Interviewer: Which surface does this nanobody cover on its target, a DUF952 domain-containing protein from Chitinophagaceae?

The target is: MDSQVIYHLTTVEEWEDAQDKGSYEPPSFQREGFVHCCTQEQLESVQERHFKGQENLVKLVIDPSLLNQKLQYDRDEQLQQEFPHVYGPLNLSAVIEIVFLAPITSDKENIDNRRVD

The starting nanobody is: QLQLVESGGGLVQAGGSLRLSCTASGRTGTMGWFRQGPGKEREFVARIRWSGSKTYYADSVKGRFTISRDNAKNTLYLQMNSLKSEDTAVYYCAARDVLSVTSPGEYSSWGKGTRVTVSS

Backbone model:
Amino acid sequence: MDSQVIYHLTTVEEWEDAQDKGSYEPPSFQREGFVHCCTQEQLESVQERHFKGQENLVKLVIDPSLLNQKLQYDRDEQLQQEFPHVYGPLNLSAVIEIVFLAPITSDKENIDNRRVD
Amino acid sequence: QLQLVESGGGLVQAGGSLRLSCTASGRTGTMGWFRQGPGKEREFVARIRWSGSKTYYADSVKGRFTISRDNAKNTLYLQMNSLKSEDTAVYYCAARDVLSVTSPGEYSSWGKGTRVTVSS
Repeated sequence: MDSQVIYHLTTVEEWEDAQDKGSYEPPSFQREGFVHCCTQEQLESVQERHFKGQENLVKLVIDPSLLNQKLQYDRDEQLQQEFPHVYGPLNLSAVIEIVFLAPITSDKENIDNRRVD
Repeated sequence: QLQLVESGGGLVQAGGSLRLSCTASGRTGTMGWFRQGPGKEREFVARIRWSGSKTYYADSVKGRFTISRDNAKNTLYLQMNSLKSEDTAVYYCAARDVLSVTSPGEYSSWGKGTRVTVSS
């Protein structure tokens, strides 16, 4: 019943484009047919792997119960983890919170896994 | 509540130039300028995305007006060149809040406006 929220990381520019269009379709969507999301536990890794040093990054907080498309957890064979994928355009009404994220710096090669303020 | 304060309006001769400013009280997404002339409905003038990478202009001002922004100062600008009497209006600043969801074409915050009068 209580589904945990899932997250999507994107830039302010891409988020503004979604608001102009009325739905969110990242560039990879046409090729792959789904929107890449992640769990709370996967967030830092996704940011580090895909958005290191990225300015103007936002975290979209998504309530899965409000999605109008299929949510499916798919295995990433390289990472040996399941990631939530939304199979269709992300309806904006499912986004319940948006948060600016500070960039991850390149000089933290051995980052402690403690919480980041 | 995001606050927008316009400045820079005034009286200017036709063919002249004027620069409007709008200072936001916090971080914004897309920002734009609208205007309302005497006896007319408010109309779109220009808008600019957060990054500055995309700008859009009404046909009536294209080539004469330039929108820009300085995100370090939370400030939006409208450079108005080659002004005509039909540019006489109250000019309004508008902003979309990045941290909220809005309908396409809607702006969540509006300034009180600054008056521009273009004399012959």

Designer: It covers an acidic helix, from target Val12 to Asp20, and a largely hydrophobic stretch from Leu92 to Phe100. Numbering is sequential along each chain, not an antibody scheme. All structures and binding changes here are computed, not measured.

Interviewer: What does V98T do?

Designer: Binder Val98 rests against target Val12 and Phe100, with a backbone hydrogen bond to Trp15. The mutation is predicted to weaken binding, and no reliable pose emerges. Threonine is similar in size, so its hydroxyl probably suits this greasy spot poorly.

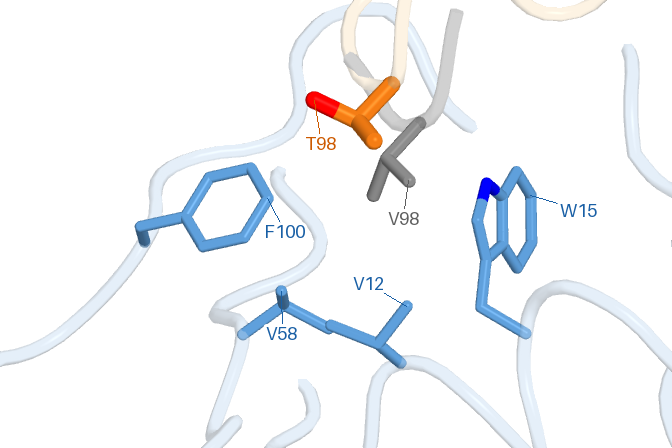
V98T near target Val12, Trp15 and Phe100, with the old side chain gray, the new one orange and target residues blue. The close-ups each come from a single predicted structure, whose polar contacts are dashed; a bond that most other predictions lack is treated as absent in the text.

Interviewer: And V101D?

Designer: Binder Val101 touches target Trp15, Leu92 and Val95. Aspartate is predicted to be harmful. The binder's placement becomes uncertain, plausibly because burying a charge among hydrophobic residues is costly.

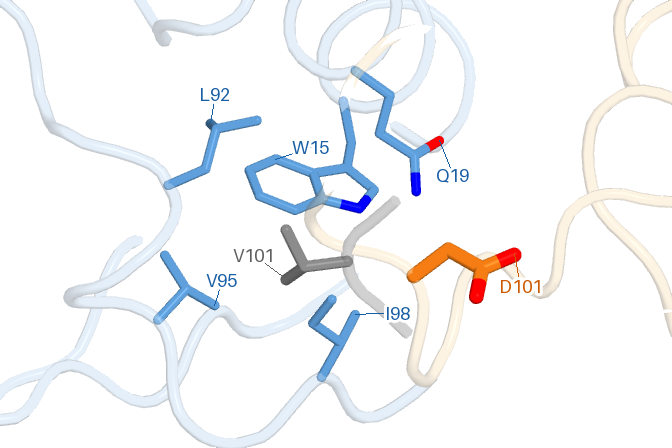
V101D beside target Trp15, Leu92 and Val95.

Interviewer: What about L99N?

Designer: Binder Leu99 lies along target Ile98, Val99 and Phe100. This mutation is predicted to be deleterious. The complex has no dependable arrangement, and a polar amide likely covers that strand poorly.

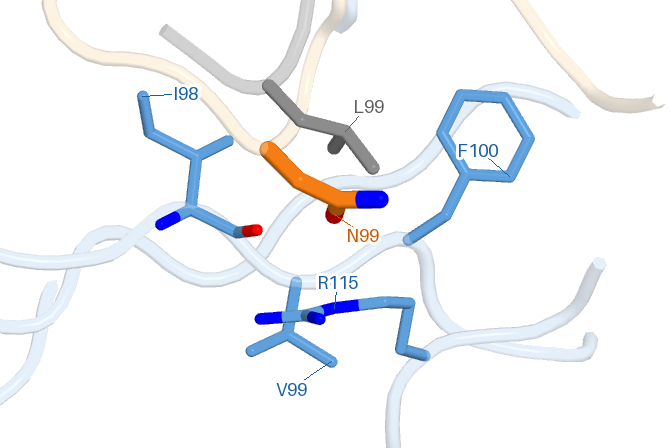
L99N with target Ile98, Val99 and Phe100.

Interviewer: How do T30S, S51V and R96P fare together?

Designer: Binder Thr30 hydrogen-bonds to target Glu16 and Ser51 to Glu13, while binder Arg96 touches target Gln19 and forms a salt bridge with Asp20. The combination is predicted to weaken binding, leaving the pose unresolved. Lost polar pairings could explain it, but no single mutation can be blamed.

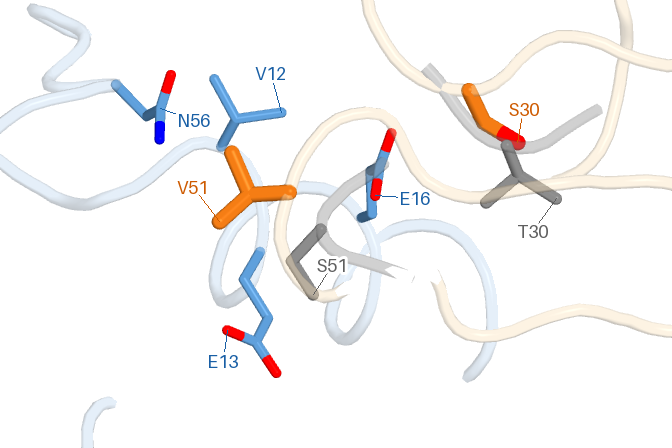
S51V and T30S near target Glu13 and Glu16.

Interviewer: What happens with V98K?

Designer: Replacing the valine beside target Val12 and Phe100 with lysine is predicted to be harmful. No trustworthy pose results. As with threonine, polarity seems unwelcome here.

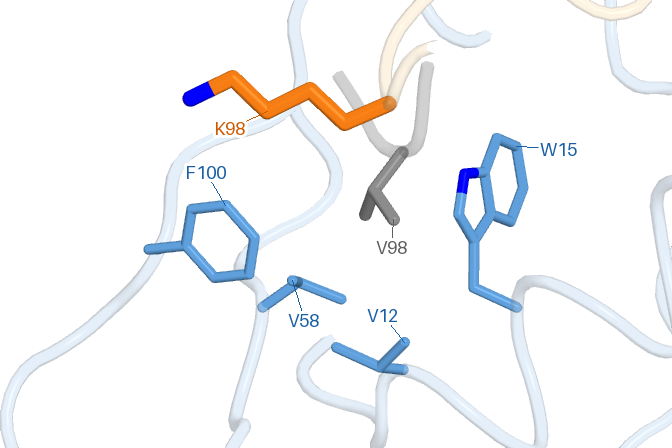
V98K laid onto the earlier design's pose, near target Val12 and Phe100.

Interviewer: And W50F?

Designer: Binder Trp50 meets target Val12 and Asn56, with a backbone hydrogen bond to Glu16. Phenylalanine is predicted to be neutral. It keeps those contacts, so a smaller ring apparently suffices. Binder Lys54 gains a salt bridge to target Asp17, while Arg96 leaves target Gln19. The starting design remains the incumbent, the best so far.

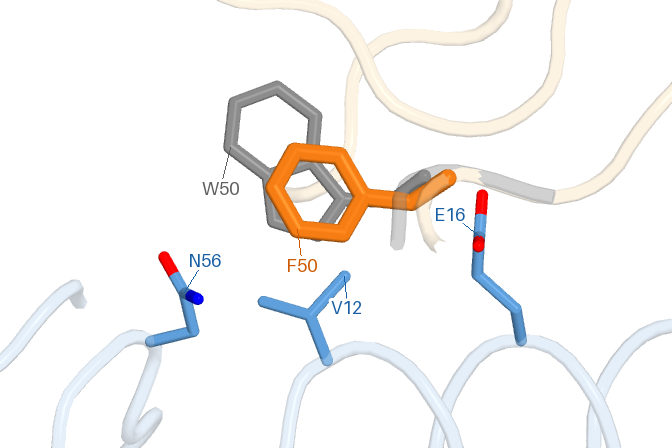
W50F with target Val12, Glu16 and Asn56.

Interviewer: What of the candidate combining W50Y, V98L and T102V?

Designer: Binder Trp50 and Val98 both touch target Val12, and Thr102 hydrogen-bonds to target Gln19. The trio is predicted to be beneficial and becomes the incumbent. Tyr50 keeps tryptophan's contacts, and Leu98 keeps valine's packing without the backbone bond. Val102 has no stable partner, and Val101 leaves target Trp15. These contacts don't explain the gain, and this comparison isolates no mutation.

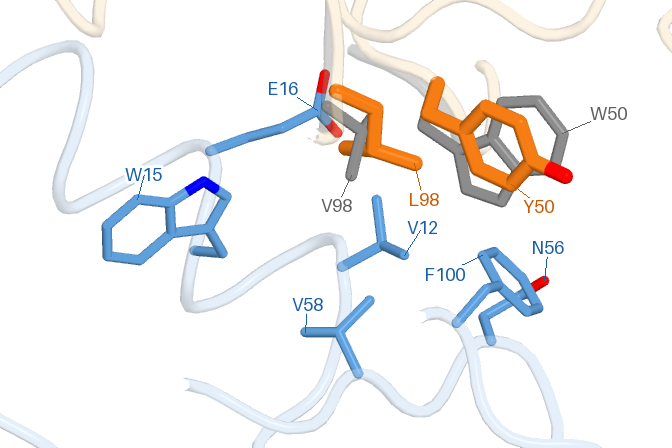
V98L and W50Y among target Val12, Trp15, Asn56 and Phe100.

Interviewer: What does P104K do from there?

Designer: In the incumbent, binder Pro104 touches target Leu92. Lysine is predicted to strengthen binding and is carried forward. It lies against target Asp20, while binder Leu98 leaves Val12. A positive charge may suit the acidic helix, though no salt bridge appears.

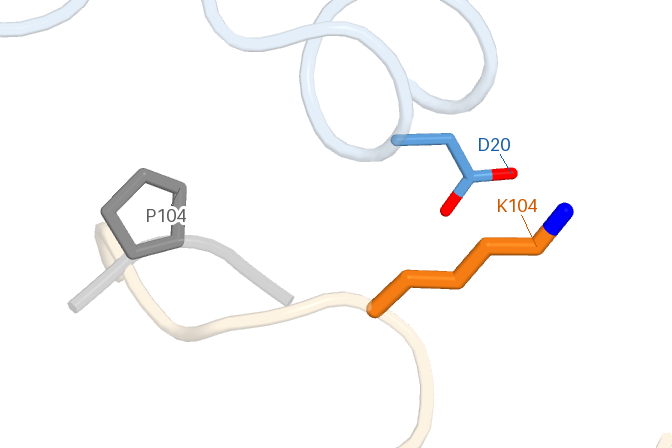
P104K near target Asp20, with the old binder laid onto the new pose.

Interviewer: And L99Y?

Designer: Binder Leu99 now spans target Val95, Ile96, Glu97 and Ile98. Tyrosine is predicted to be strongly deleterious. It retains only Ile98, and despite gains elsewhere, binder Asp97 and Leu98 lose backbone bonds to the helix. The bulky ring may displace the loop.

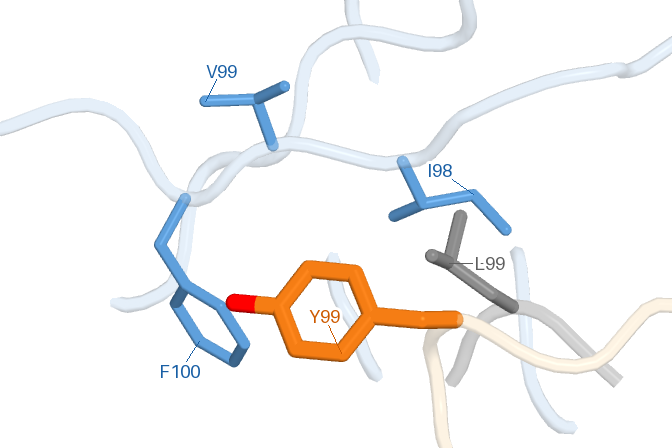
L99Y near target Ile98, Val99 and Phe100, with the old binder laid onto the new pose.

Interviewer: How about S100K?

Designer: Binder Ser100 makes a backbone hydrogen bond with target Gln19. Lysine is predicted to be harmful. It only grazes target Gln19 and Ile98, and those same neighboring backbone bonds disappear, although other contacts form. A long side chain perhaps unsettles the loop.

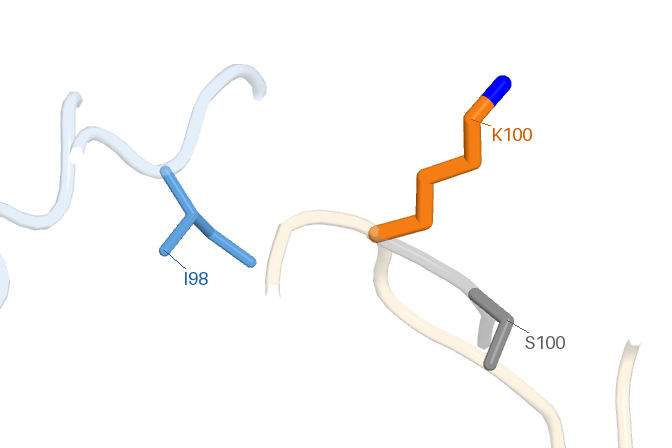
S100K near target Ile98, with the old binder laid onto the new pose.

Interviewer: What if Y50W restores tryptophan?

Designer: Binder Tyr50 now reaches target Phe100 as well as Val12 and Asn56. Reverting is predicted to weaken binding greatly. Tryptophan misses Phe100, and binder Leu98 shifts from target Trp15, Gln19 and Ile98 toward Val12 and Glu16. Tyrosine therefore matters in this background, possibly by helping seat Leu98.

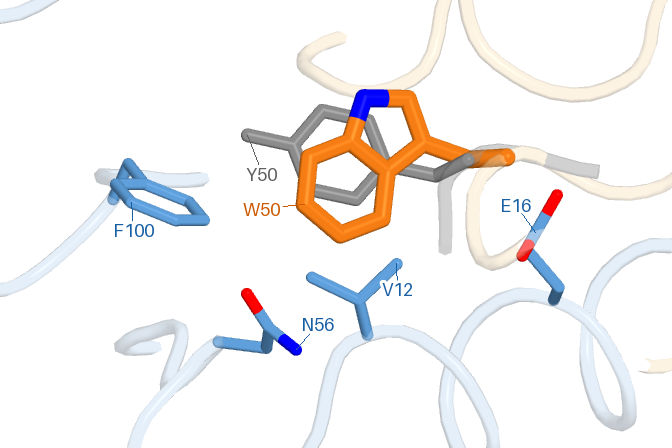
Y50W with target Val12, Glu16, Asn56 and Phe100.

Interviewer: And D97F?

Designer: Binder Asp97 has a backbone hydrogen bond to target Gln19. The swap is predicted to be harmless but no improvement, so the incumbent stays. Phenylalanine keeps the bond, suggesting the side chain matters little.

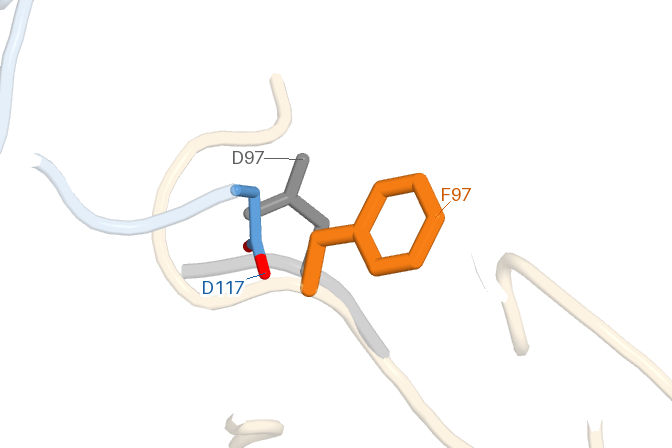
D97F with target Asp117.

Interviewer: What does T30Y do?

Designer: Binder Thr30 holds target Glu16 through backbone and side-chain hydrogen bonds. Tyrosine is predicted to be deleterious. It makes no lasting contact, probably because its ring cannot put a hydroxyl where threonine does.

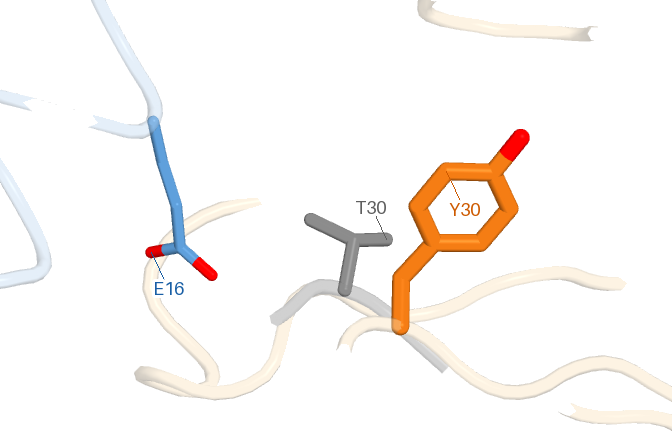
T30Y beside target Glu16.

Interviewer: And L99T?

Designer: Exchanging the leucine along target Val95 to Ile98 for threonine is predicted to be very harmful. Only its Ile98 contact survives, and binder Ser100 loses its bond to target Gln19. With asparagine and tyrosine, this suggests that both leucine's shape and its hydrophobicity count.

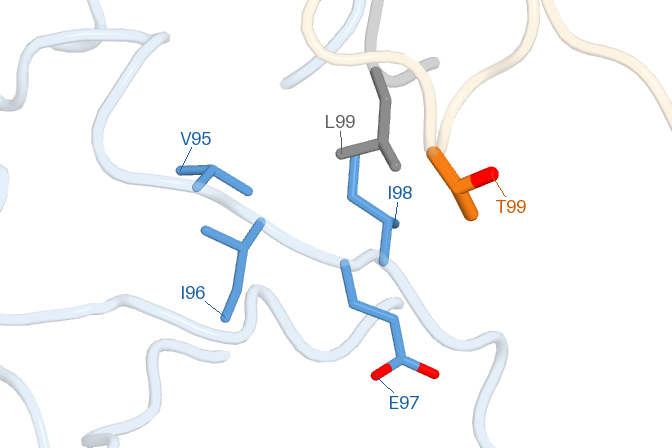
L99T along target Val95, Ile96, Glu97 and Ile98.

Interviewer: How about G29T?

Designer: Binder Gly29 just brushes target Glu16. Threonine is predicted to be helpful and joins the incumbent. It sits against target Glu16 and Gln19 and hydrogen-bonds to the latter, as binder Ser100's side chain now does too. It likely fills space that glycine leaves empty.

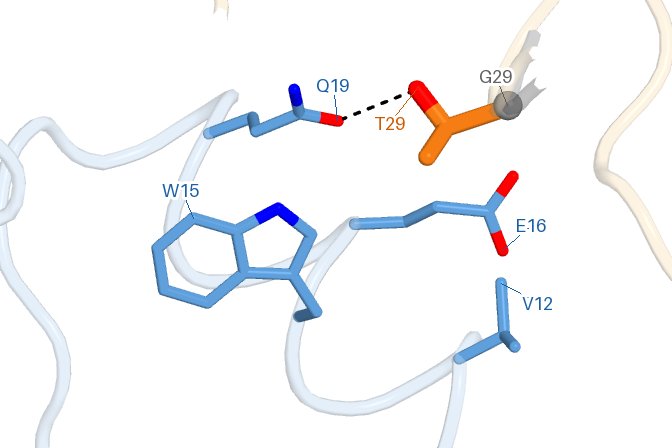
G29T near target Trp15, Glu16 and Gln19.

Interviewer: What happens with S100N?

Designer: Binder Ser100 bonds to target Gln19 through backbone and side chain. Asparagine is predicted to weaken binding. It hardly reaches Gln19, and as with lysine, extra size may be the trouble.

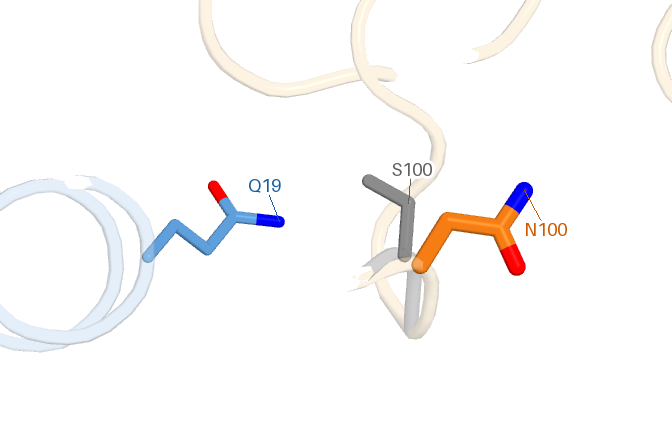
S100N beside target Gln19.

Interviewer: And the candidate with T29Q, Y50K and S53R?

Designer: Binder Thr29 engages target Glu16 and Gln19, Tyr50 covers target Val12, Asn56 and Phe100, and Ser53 skims target Glu13. Together the mutations are predicted to be severely deleterious, with no credible pose. Losing the ring or threonine's fit could be responsible, but their effects can't be separated.

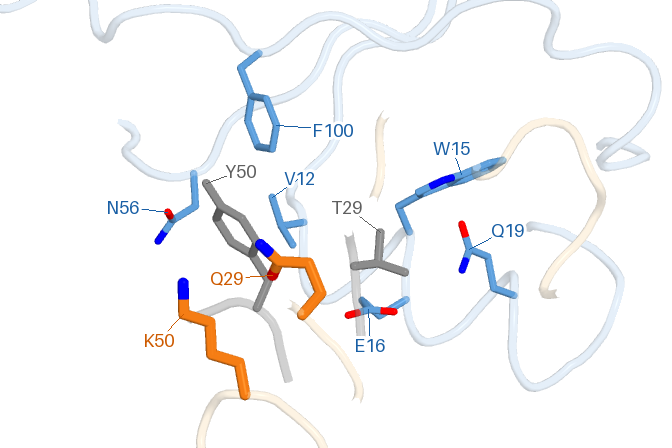
T29Q and Y50K among target Val12, Glu16, Gln19 and Phe100.

Interviewer: Which design is best overall?

Designer: The one carrying G29T, W50Y, V98L, T102V and P104K. It is predicted to bind far more strongly than the start, with a confidently modelled interface.

Its sequence is: QLQLVESGGGLVQAGGSLRLSCTASGRTTTMGWFRQGPGKEREFVARIRYSGSKTYYADSVKGRFTISRDNAKNTLYLQMNSLKSEDTAVYYCAARDLLSVVSKGEYSSWGKGTRVTVSS

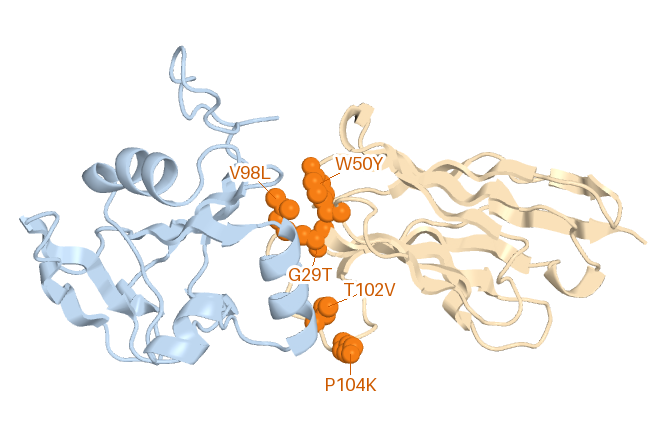
The final complex, with the target pale blue, the binder pale orange and side chains that differ from the start as orange spheres.

Interviewer: What does this target want from a binder?

Designer: Along the helix, the predictions favor small hydroxyl residues, with binder Thr29, Thr30 and Ser100 hydrogen-bonding to target Glu16 or Gln19. Positive binder residues Arg49, Lys54, Arg96 and Lys104 face target Glu13, Asp17 and Asp20. Over the hydrophobic patch, the predictions favor tyrosine at binder position 50 and aliphatic side chains at 98, 99 and 101, especially Leu99. They disfavor polar or charged replacements at those three aliphatic positions, larger side chains at 30 and 100, and a return to tryptophan at 50.